The target is a non-specific lipid-transfer protein from Mesangiospermae.

Target sequence: MARSAALFAILFAFAWSAAPYAEGAITCGAVDSKIGPCVSYVMGKGPLPAGCCSGIRSLNSMAKSTPDRQQACNCLKSAAAKLPGLKVPLAAGLPGKCGVSLPYSISTSINCATVH

Starting minibinder sequence: SDEEIEEEVERFMLEIEDIMVAGFRRQALRSNAEDARGFALFSIHVFEVPLGDEIEEATDDPALRRRLRRRARRVVRRFRRRLARIIDEVARR

Predicted starting complex, target first:
Amino acid sequence: MARSAALFAILFAFAWSAAPYAEGAITCGAVDSKIGPCVSYVMGKGPLPAGCCSGIRSLNSMAKSTPDRQQACNCLKSAAAKLPGLKVPLAAGLPGKCGVSLPYSISTSINCATVH
Amino acid sequence: SDEEIEEEVERFMLEIEDIMVAGFRRQALRSNAEDARGFALFSIHVFEVPLGDEIEEATDDPALRRRLRRRARRVVRRFRRRLARIIDEVARR
């Protein structure tokens, strides 16, 4: 039951998340669907799946304007908040490993107003 | 015994499923069906993490791990169906 504090932290964060979905041209549902395959990798629990890089490329191509990129950033922050065992270096390195230029990261600390 | 391990691991999986369904429902009811569908896909990936961790912790036996992974796939299919029913509820609002 309490065999792993990391497991409970994931479950509590997921179960108790009250953050409302952000409104905008890019929806957080679309972002969530694209980055879902990345979850096991950024948690340090598996290899980087091809579906993760495909999702990141798709997300990058969807976000064409500064407001779109800022909204995607907010959605990524919300998703990262649901992953308290997230390995920040793995998440931060994803765009490079997938050959995609950054304006997005999976981090709880990024200031999305600075994303261009 | 192997049977005791399988029973304990399955009980864990079902407990986690119930917790995650409740969390999904709370967030999905505050959104629309399209966003809830995307969140469901993300949630399935999240759900698989504790299931995999529990299997690895419960036993080192590769054959038992394979059986437990098969059981986990059935649990994930049920989780998927429960999320779909919630999404249908959201769509009717």

All structures and binding changes described here are computed predictions, not measurements.

## Round 1

The starting design is the first reference. What happens on changing its valine 76 to glutamate, at a helix 3 position with no steady target contact?

Result: Predicted binding is essentially unchanged, and the reference stays. Glu76 also makes no steady contact, which probably explains the tolerance.

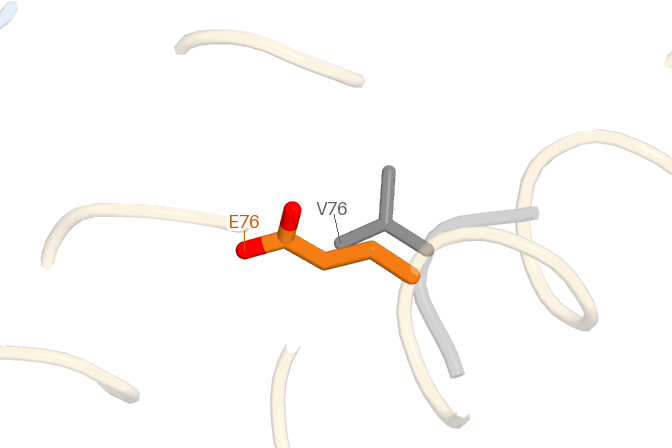
Valine 76 to glutamate, with the old side chain gray and the new one orange; target residues, blue in these close-ups, are too distant to appear. The close-ups each come from a single predicted structure, whose polar contacts are dashed; the description keeps to bonds found in a majority of the models.

## Round 2

Binder Asp35, in helix 2, hydrogen-bonds to the target's Thr27 and Gly29 backbone. What does aspartate 35 to leucine do?

Result: Computed binding goes down sharply, and no reliable pose emerges. Leucine's side chain cannot form hydrogen bonds, so a polar anchor is probably lost.

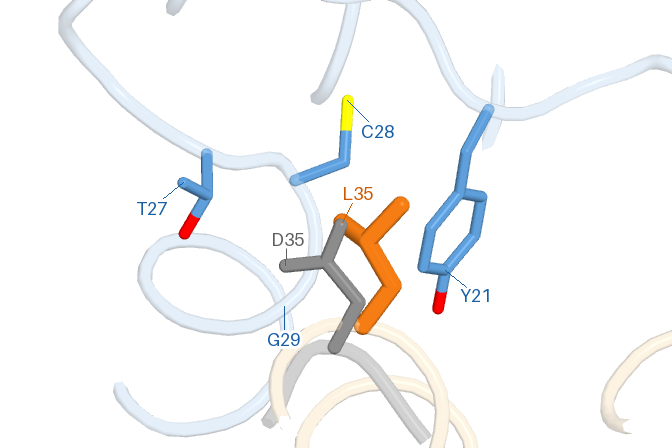
Aspartate 35 to leucine, overlaid on the earlier pose near target Thr27 and Gly29.

## Round 3

How does the binder respond to glycine 38 to alanine, leucine 41 to isoleucine and glutamate 57 to histidine? In helix 2, Gly38 grazes target Gly29, Asp32 and Ser33, Leu41 rests on Ser33, and Glu57 meets Arg3.

Result: This is expected to be a much weaker binder, with no dependable placement. Alanine may crowd a close approach between helices, but no replacement is tested alone.

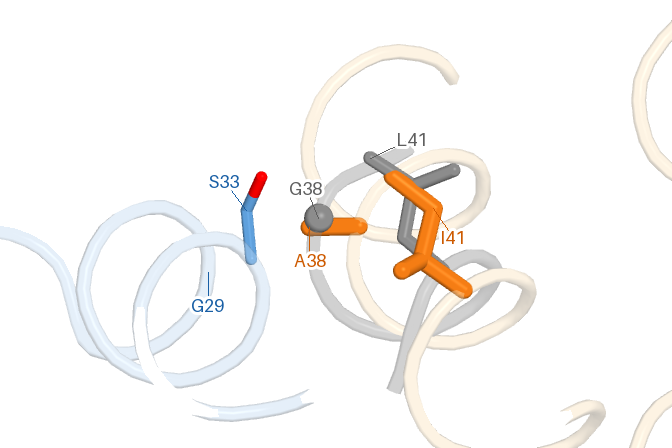
Glycine 38 to alanine and leucine 41 to isoleucine, beside target Gly29 and Ser33.

## Round 4

What follows from phenylalanine 24 to glutamate, glycine 38 to serine and phenylalanine 39 to tyrosine? Binder Phe24, in helix 1, brushes target Phe14. In helix 2, Gly38 skims the target and Phe39 lies against its Phe14 and Lys82.

Result: Predicted binding is greatly reduced, and the pose is uncertain. Both variants that enlarge Gly38 fare badly, suggesting limited room, though their other replacements could be responsible.

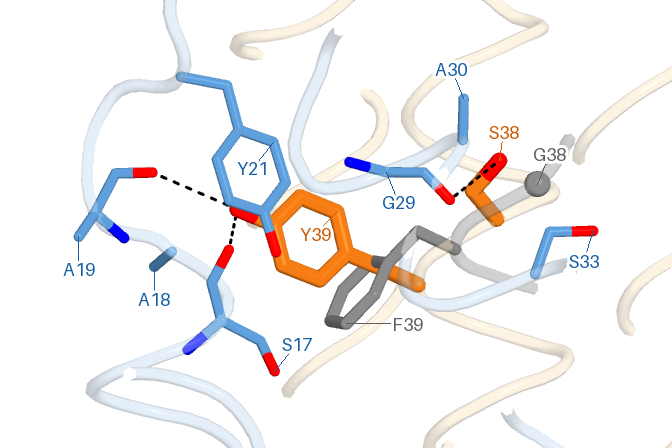
Phenylalanine 39 to tyrosine and glycine 38 to serine, near target Tyr21, Gly29 and Ser33.

## Round 5

What about glutamine 27 to glutamate, leucine 29 to phenylalanine and proline 50 to leucine? In binder helix 1, Gln27 brushes target Ser17, Tyr21 and Lys82, while Leu29 has no steady partner. Pro50, in helix 2, contacts target Leu7.

Result: Predicted binding is improved, and this becomes the reference, with all three replacements carried forward. Binder Leu50 meets target Pro84 and binder Val49 gains target Lys45, while binder Leu41 and Ser43 lose contacts. Glu27 touches only lightly, and Phe29 has no steady contact. Leucine may add hydrophobic packing and relieve a proline kink, but the credit cannot be divided.

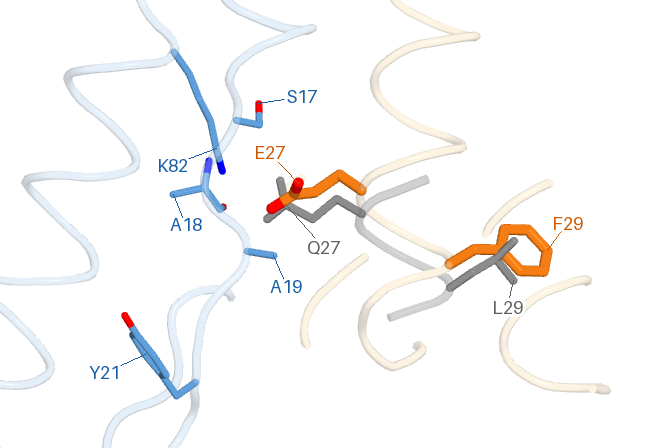
Glutamine 27 to glutamate and leucine 29 to phenylalanine, with target Ser17, Tyr21 and Lys82.

## Round 6

Binder Phe42, in helix 2, nestles among target Asp32, Ile35, Val39, Ala79, Lys82 and Leu83. Phe39 touches target Lys82, and Glu57 now lacks a steady partner. What comes of phenylalanine 39 to leucine, phenylalanine 42 to isoleucine and glutamate 57 to methionine?

Result: The combination is expected to hurt badly. Leu39 keeps target Lys82, but Ile42 reaches only Asp32, probably leaving a largely hydrophobic pocket unfilled.

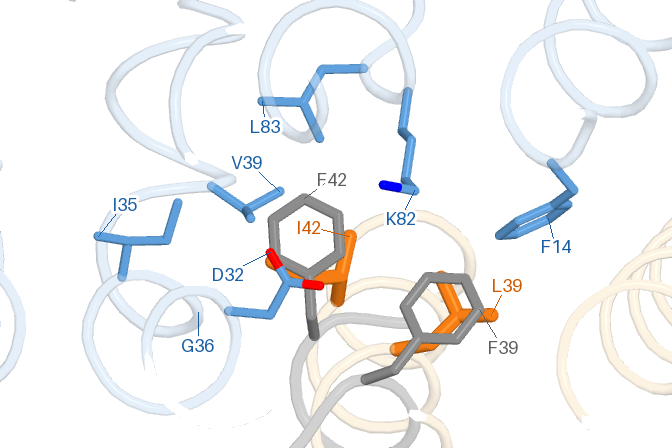
Phenylalanine 42 to isoleucine and phenylalanine 39 to leucine, near target Asp32, Val39 and Lys82.

## Round 7

How do glutamate 8 to aspartate, leucine 50 to asparagine and glutamate 57 to lysine fare? Binder Glu8, in helix 1, forms a salt bridge with target Arg3, Leu50 leans on target Pro84, and Glu57 is free.

Result: Computed binding goes down. The pose shifts, the Arg3 and Pro84 contacts disappear, and binder Asp35 trades target Thr27 for Ser33 and Lys34. A shorter acid and a polar residue at 50 may both loosen the fit.

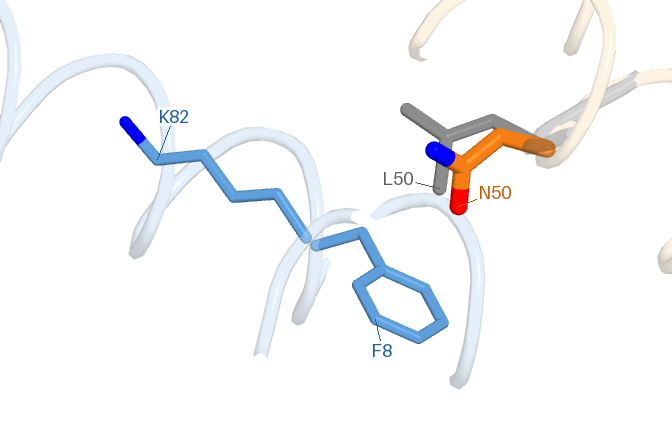
Leucine 50 to asparagine, with the old binder overlaid on the new pose near target Phe8 and Lys82.

## Round 8

What is the effect of glutamate 8 to methionine, phenylalanine 42 to glycine and glutamate 57 to leucine? Binder Glu8 pairs with target Arg3, Phe42 fills the pocket, and Glu57 has no steady contact.

Result: Predicted binding is severely reduced, without a convincing pose. Glycine would empty the pocket and may destabilize helix 2, while methionine cannot form a salt bridge.

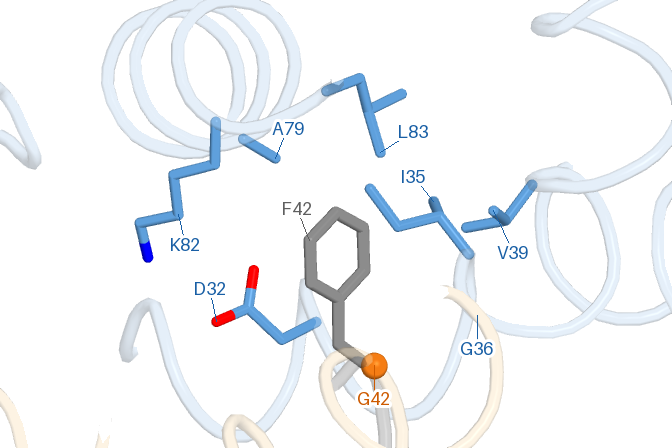
Phenylalanine 42 to glycine, overlaid on the earlier pose among target Ile35, Val39 and Leu83.

## Round 9

What does phenylalanine 42 to valine do alone, at the binder position that spans the target pocket from Asp32 to Leu83?

Result: Computed binding goes down steeply. Val42 retains only target Asp32, the pose shifts, and binder Val46 and Leu50 lose target Val39 and Pro84. Hydrophobicity without the ring's size and shape seems insufficient.

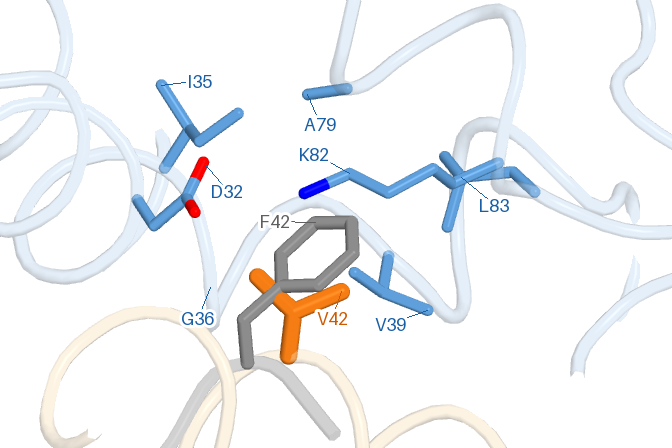
Phenylalanine 42 to valine, among target Asp32, Val39 and Leu83.

## Round 10

What happens with phenylalanine 24 to tryptophan, phenylalanine 42 to tyrosine and leucine 50 to asparagine? Binder Phe24 now has no steady contact, Phe42 occupies the pocket, and Leu50 touches target Pro84.

Result: A far weaker binder is expected, with no settled pose. Tyrosine's hydroxyl may suit the pocket poorly, but Asn50 also appears in round 7's weaker design, so the cause is unresolved.

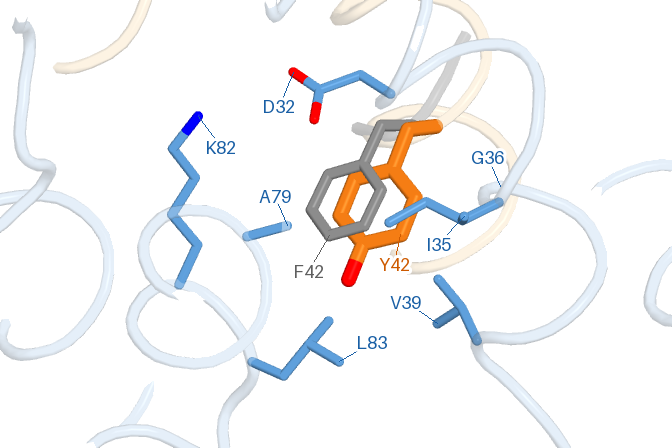
Phenylalanine 42 to tyrosine, overlaid on the earlier pose near target Ile35, Ala79 and Leu83.

## Round 11

Binder Gly23, in helix 1, makes no steady target contact. What does glycine 23 to tyrosine change?

Result: Predicted binding is about the same, and the replacement is not kept. Tyr23 only brushes target Lys82, apparently too lightly to matter.

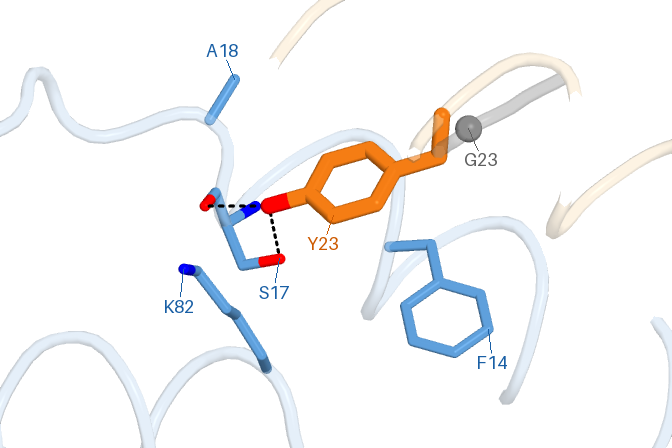
Glycine 23 to tyrosine, near target Phe14 and Lys82.

## Round 12

What comes of phenylalanine 12 to leucine, phenylalanine 42 to glutamate and histidine 45 to glutamate? Binder Phe12, in helix 1, contacts target Arg3 and Ala6. In helix 2, Phe42 sits in the pocket and His45 covers target Gly36, Pro37 and Val39.

Result: These replacements are expected to hurt greatly, and the binder cannot be reliably placed. Burying negative charges against mostly nonpolar surface, near target Asp32, is plausibly costly.

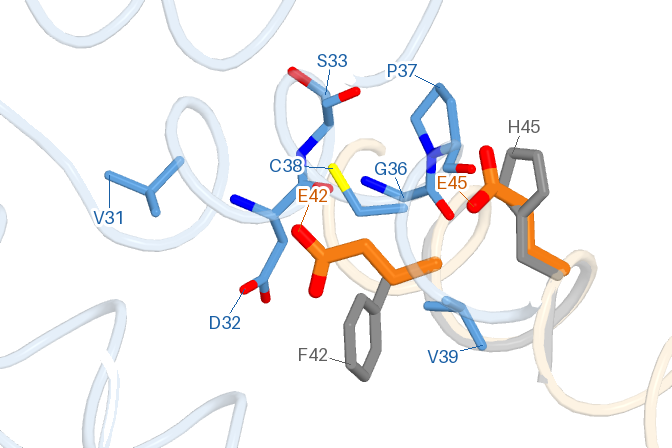
Phenylalanine 42 and histidine 45 to glutamate, overlaid on the earlier pose near target Asp32, Gly36 and Val39.

## Round 13

How does helix 2 take phenylalanine 39 to leucine, phenylalanine 42 to methionine and valine 46 to isoleucine? These binder residues contact target Lys82, the pocket and Val39, respectively.

Result: Predicted binding is reduced. Met42 keeps target Asp32, Ala79 and Leu83, Ile46 adds Leu83 and Pro84, and Leu39 retains Lys82. Long, flexible methionine may partly substitute for the ring, perhaps helped by Ile46, making the loss milder than in round 6.

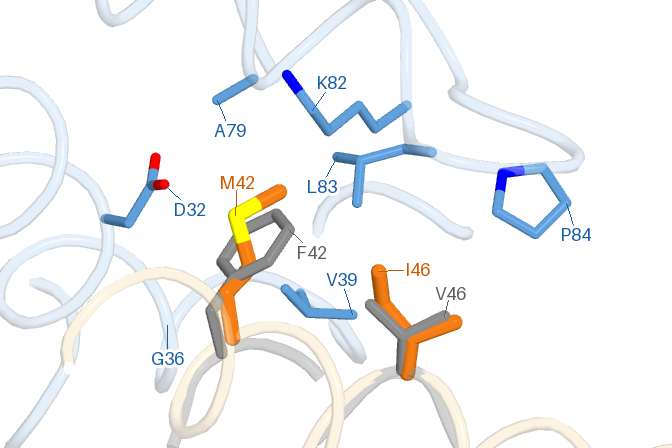
Phenylalanine 42 to methionine and valine 46 to isoleucine, with target Val39, Leu83 and Pro84.

## Round 14

Binder His45 lies over target Gly36, Pro37 and Val39. What does histidine 45 to serine do?

Result: Computed binding goes down. Ser45 hydrogen-bonds to the target's Gly36 backbone and keeps Val39 but loses Pro37, while binder Leu50 leaves target Pro84. The new bond apparently does not make up for the ring.

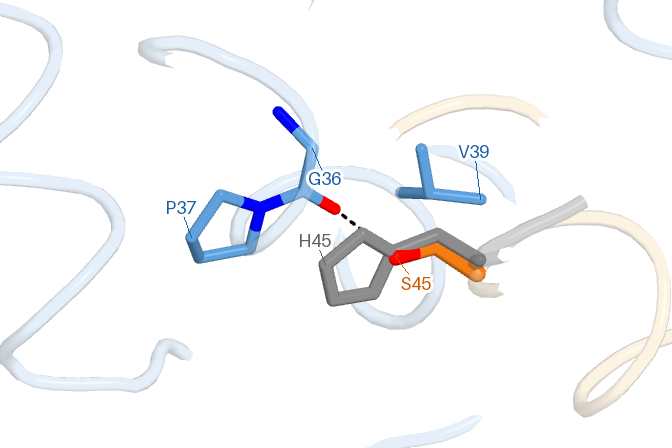
Histidine 45 to serine, beside target Gly36, Pro37 and Val39.

## Round 15

Binder Phe42 holds its ring against target Ile35, Val39 and Leu83. What about phenylalanine 42 to histidine?

Result: Predicted binding is strongly reduced, with no trustworthy pose. Histidine is aromatic but smaller and more polar, probably a poor match for this pocket.

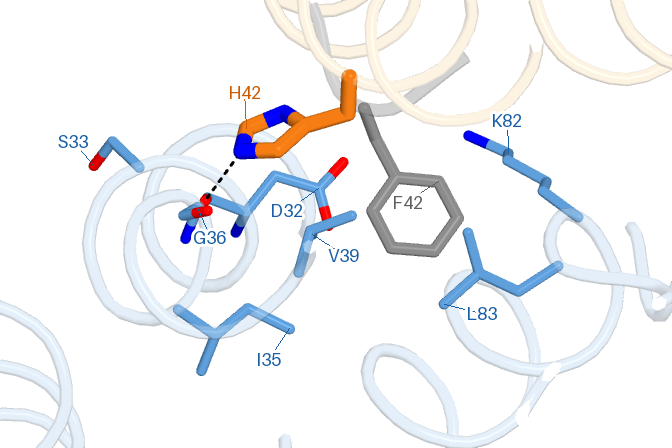
Phenylalanine 42 to histidine, among target Ile35, Val39 and Leu83.

## Round 16

What follows from aspartate 35 to glutamate, phenylalanine 39 to glutamine and histidine 45 to arginine? Binder Asp35 hydrogen-bonds to target Thr27, Phe39 touches Lys82, and His45 covers Gly36, Pro37 and Val39.

Result: This is expected to be a weaker binder. Glu35 stays against target Thr27 but loses the hydrogen bond, Gln39 makes only glancing contact, and Arg45 misses Pro37. Any of these losses could contribute.

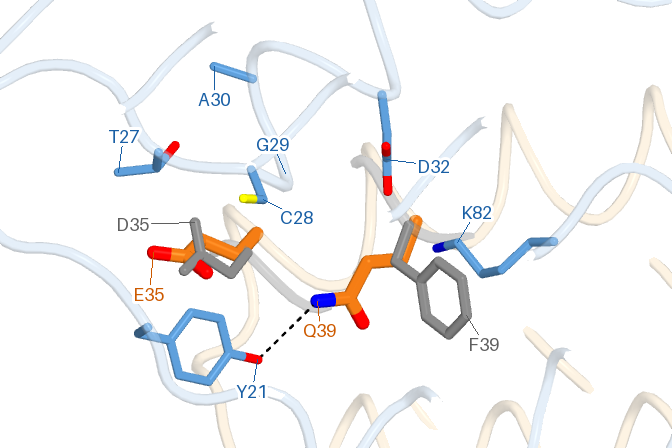
Aspartate 35 to glutamate and phenylalanine 39 to glutamine, near target Thr27, Gly29 and Asp32.

## Round 17

How do glutamate 27 to glutamine, valine 49 to alanine and leucine 50 to alanine fare? Binder Glu27 lightly touches target Lys82 and Ser17 through Ala19. In helix 2, Val49 meets target Ser40, Met43 and Lys45, and Leu50 meets Pro84.

Result: Computed binding goes down substantially. Ala49 keeps only target Met43, Ala50 loses Pro84, and Gln27 merely grazes Ala18. Lost hydrophobic packing is a likely cause, though the removed charge may also count.

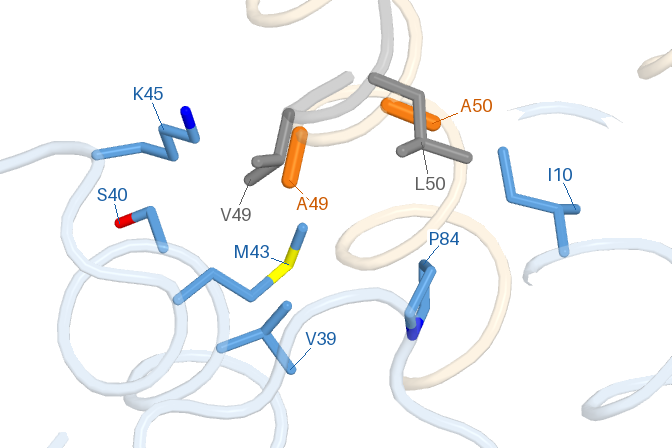
Valine 49 and leucine 50 to alanine, near target Met43, Lys45 and Pro84.

## Round 18

Binder Glu48, in helix 2, has no steady target partner. What does glutamate 48 to arginine do?

Result: Predicted binding is greatly improved, and Arg48 is carried into the new reference. It has no steady target contact either. Binder Glu27 now rests against target Lys82, though also near the like-charged Asp32. The contacts do not explain so large a gain; altered charge balance within the binder is one possibility.

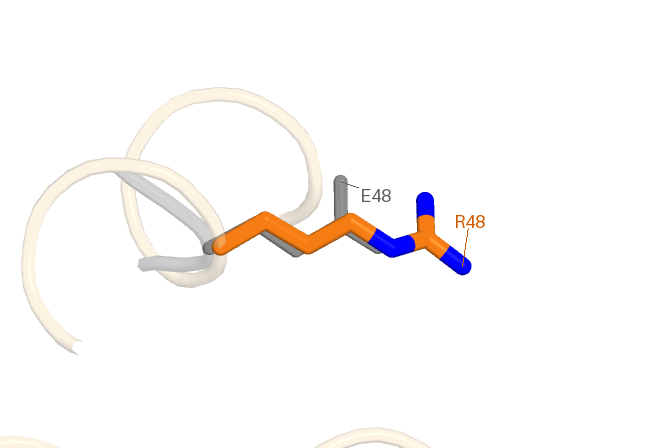
Glutamate 48 to arginine, with no target residue close enough to draw.

## Round 19

Binder His45 still covers target Gly36, Pro37 and Val39. What happens with histidine 45 to phenylalanine?

Result: The replacement is expected to hurt considerably. Phe45 touches the same residues, while binder Phe39 moves from target Cys28 and Gly29 to Lys82. Histidine's size or polarity may matter, but the contacts give no clear explanation.

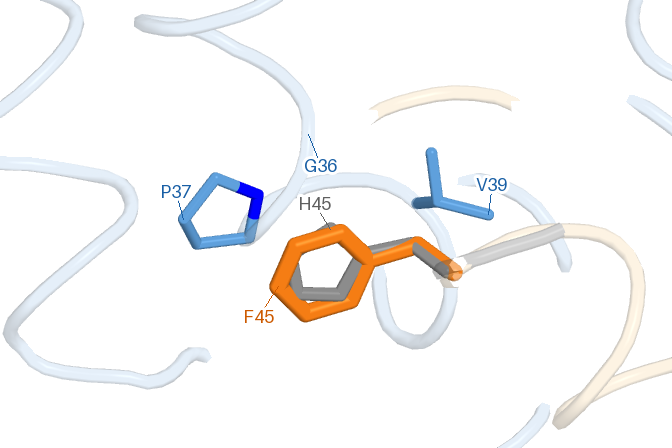
Histidine 45 to phenylalanine, beside target Gly36, Pro37 and Val39.

## What the target wants

The best design comes from round 18 and is expected to be a much stronger binder than the start. It carries glutamine 27 to glutamate, leucine 29 to phenylalanine, glutamate 48 to arginine and proline 50 to leucine.

Final sequence: SDEEIEEEVERFMLEIEDIMVAGFRREAFRSNAEDARGFALFSIHVFRVLLGDEIEEATDDPALRRRLRRRARRVVRRFRRRLARIIDEVARR

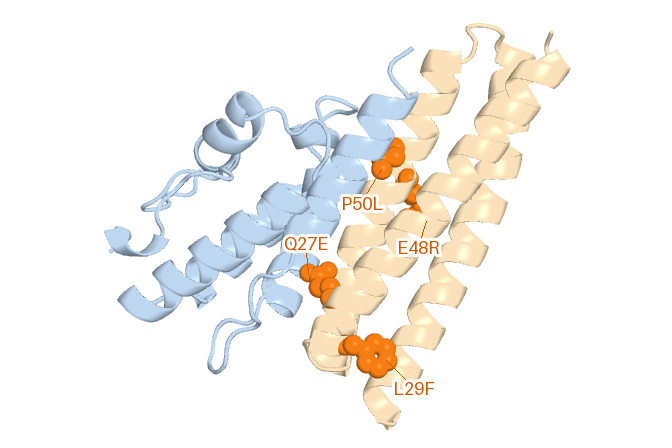
The final complex, with the target pale blue, the binder pale orange and side chains that differ from the start as orange spheres.

The predictions favor an interface carried by binder helix 2. They prefer phenylalanine at 42, filling the pocket around target Ile35, Val39, Ala79 and Leu83, and histidine at 45, over target Gly36 and Pro37. Binder Phe39 covers target Cys28, Gly29 and Asp32, and hydrophobic Val46, Val49 and Leu50 extend the packing toward target Met43 and Pro84.

Polar contacts flank this core: binder Asp35 hydrogen-bonds to target Thr27, and binder Glu27 and Asp53 form salt bridges with target Lys82 and Lys45. Arginine is favored over glutamate at 48, for uncertain reasons.

The predictions argue against smaller or more polar residues at 42, leucine at 35, and serine or phenylalanine at 45. On evidence from combined replacements only, they also discourage enlarging Gly38, trimming Val49 and Leu50, or making position 50 polar.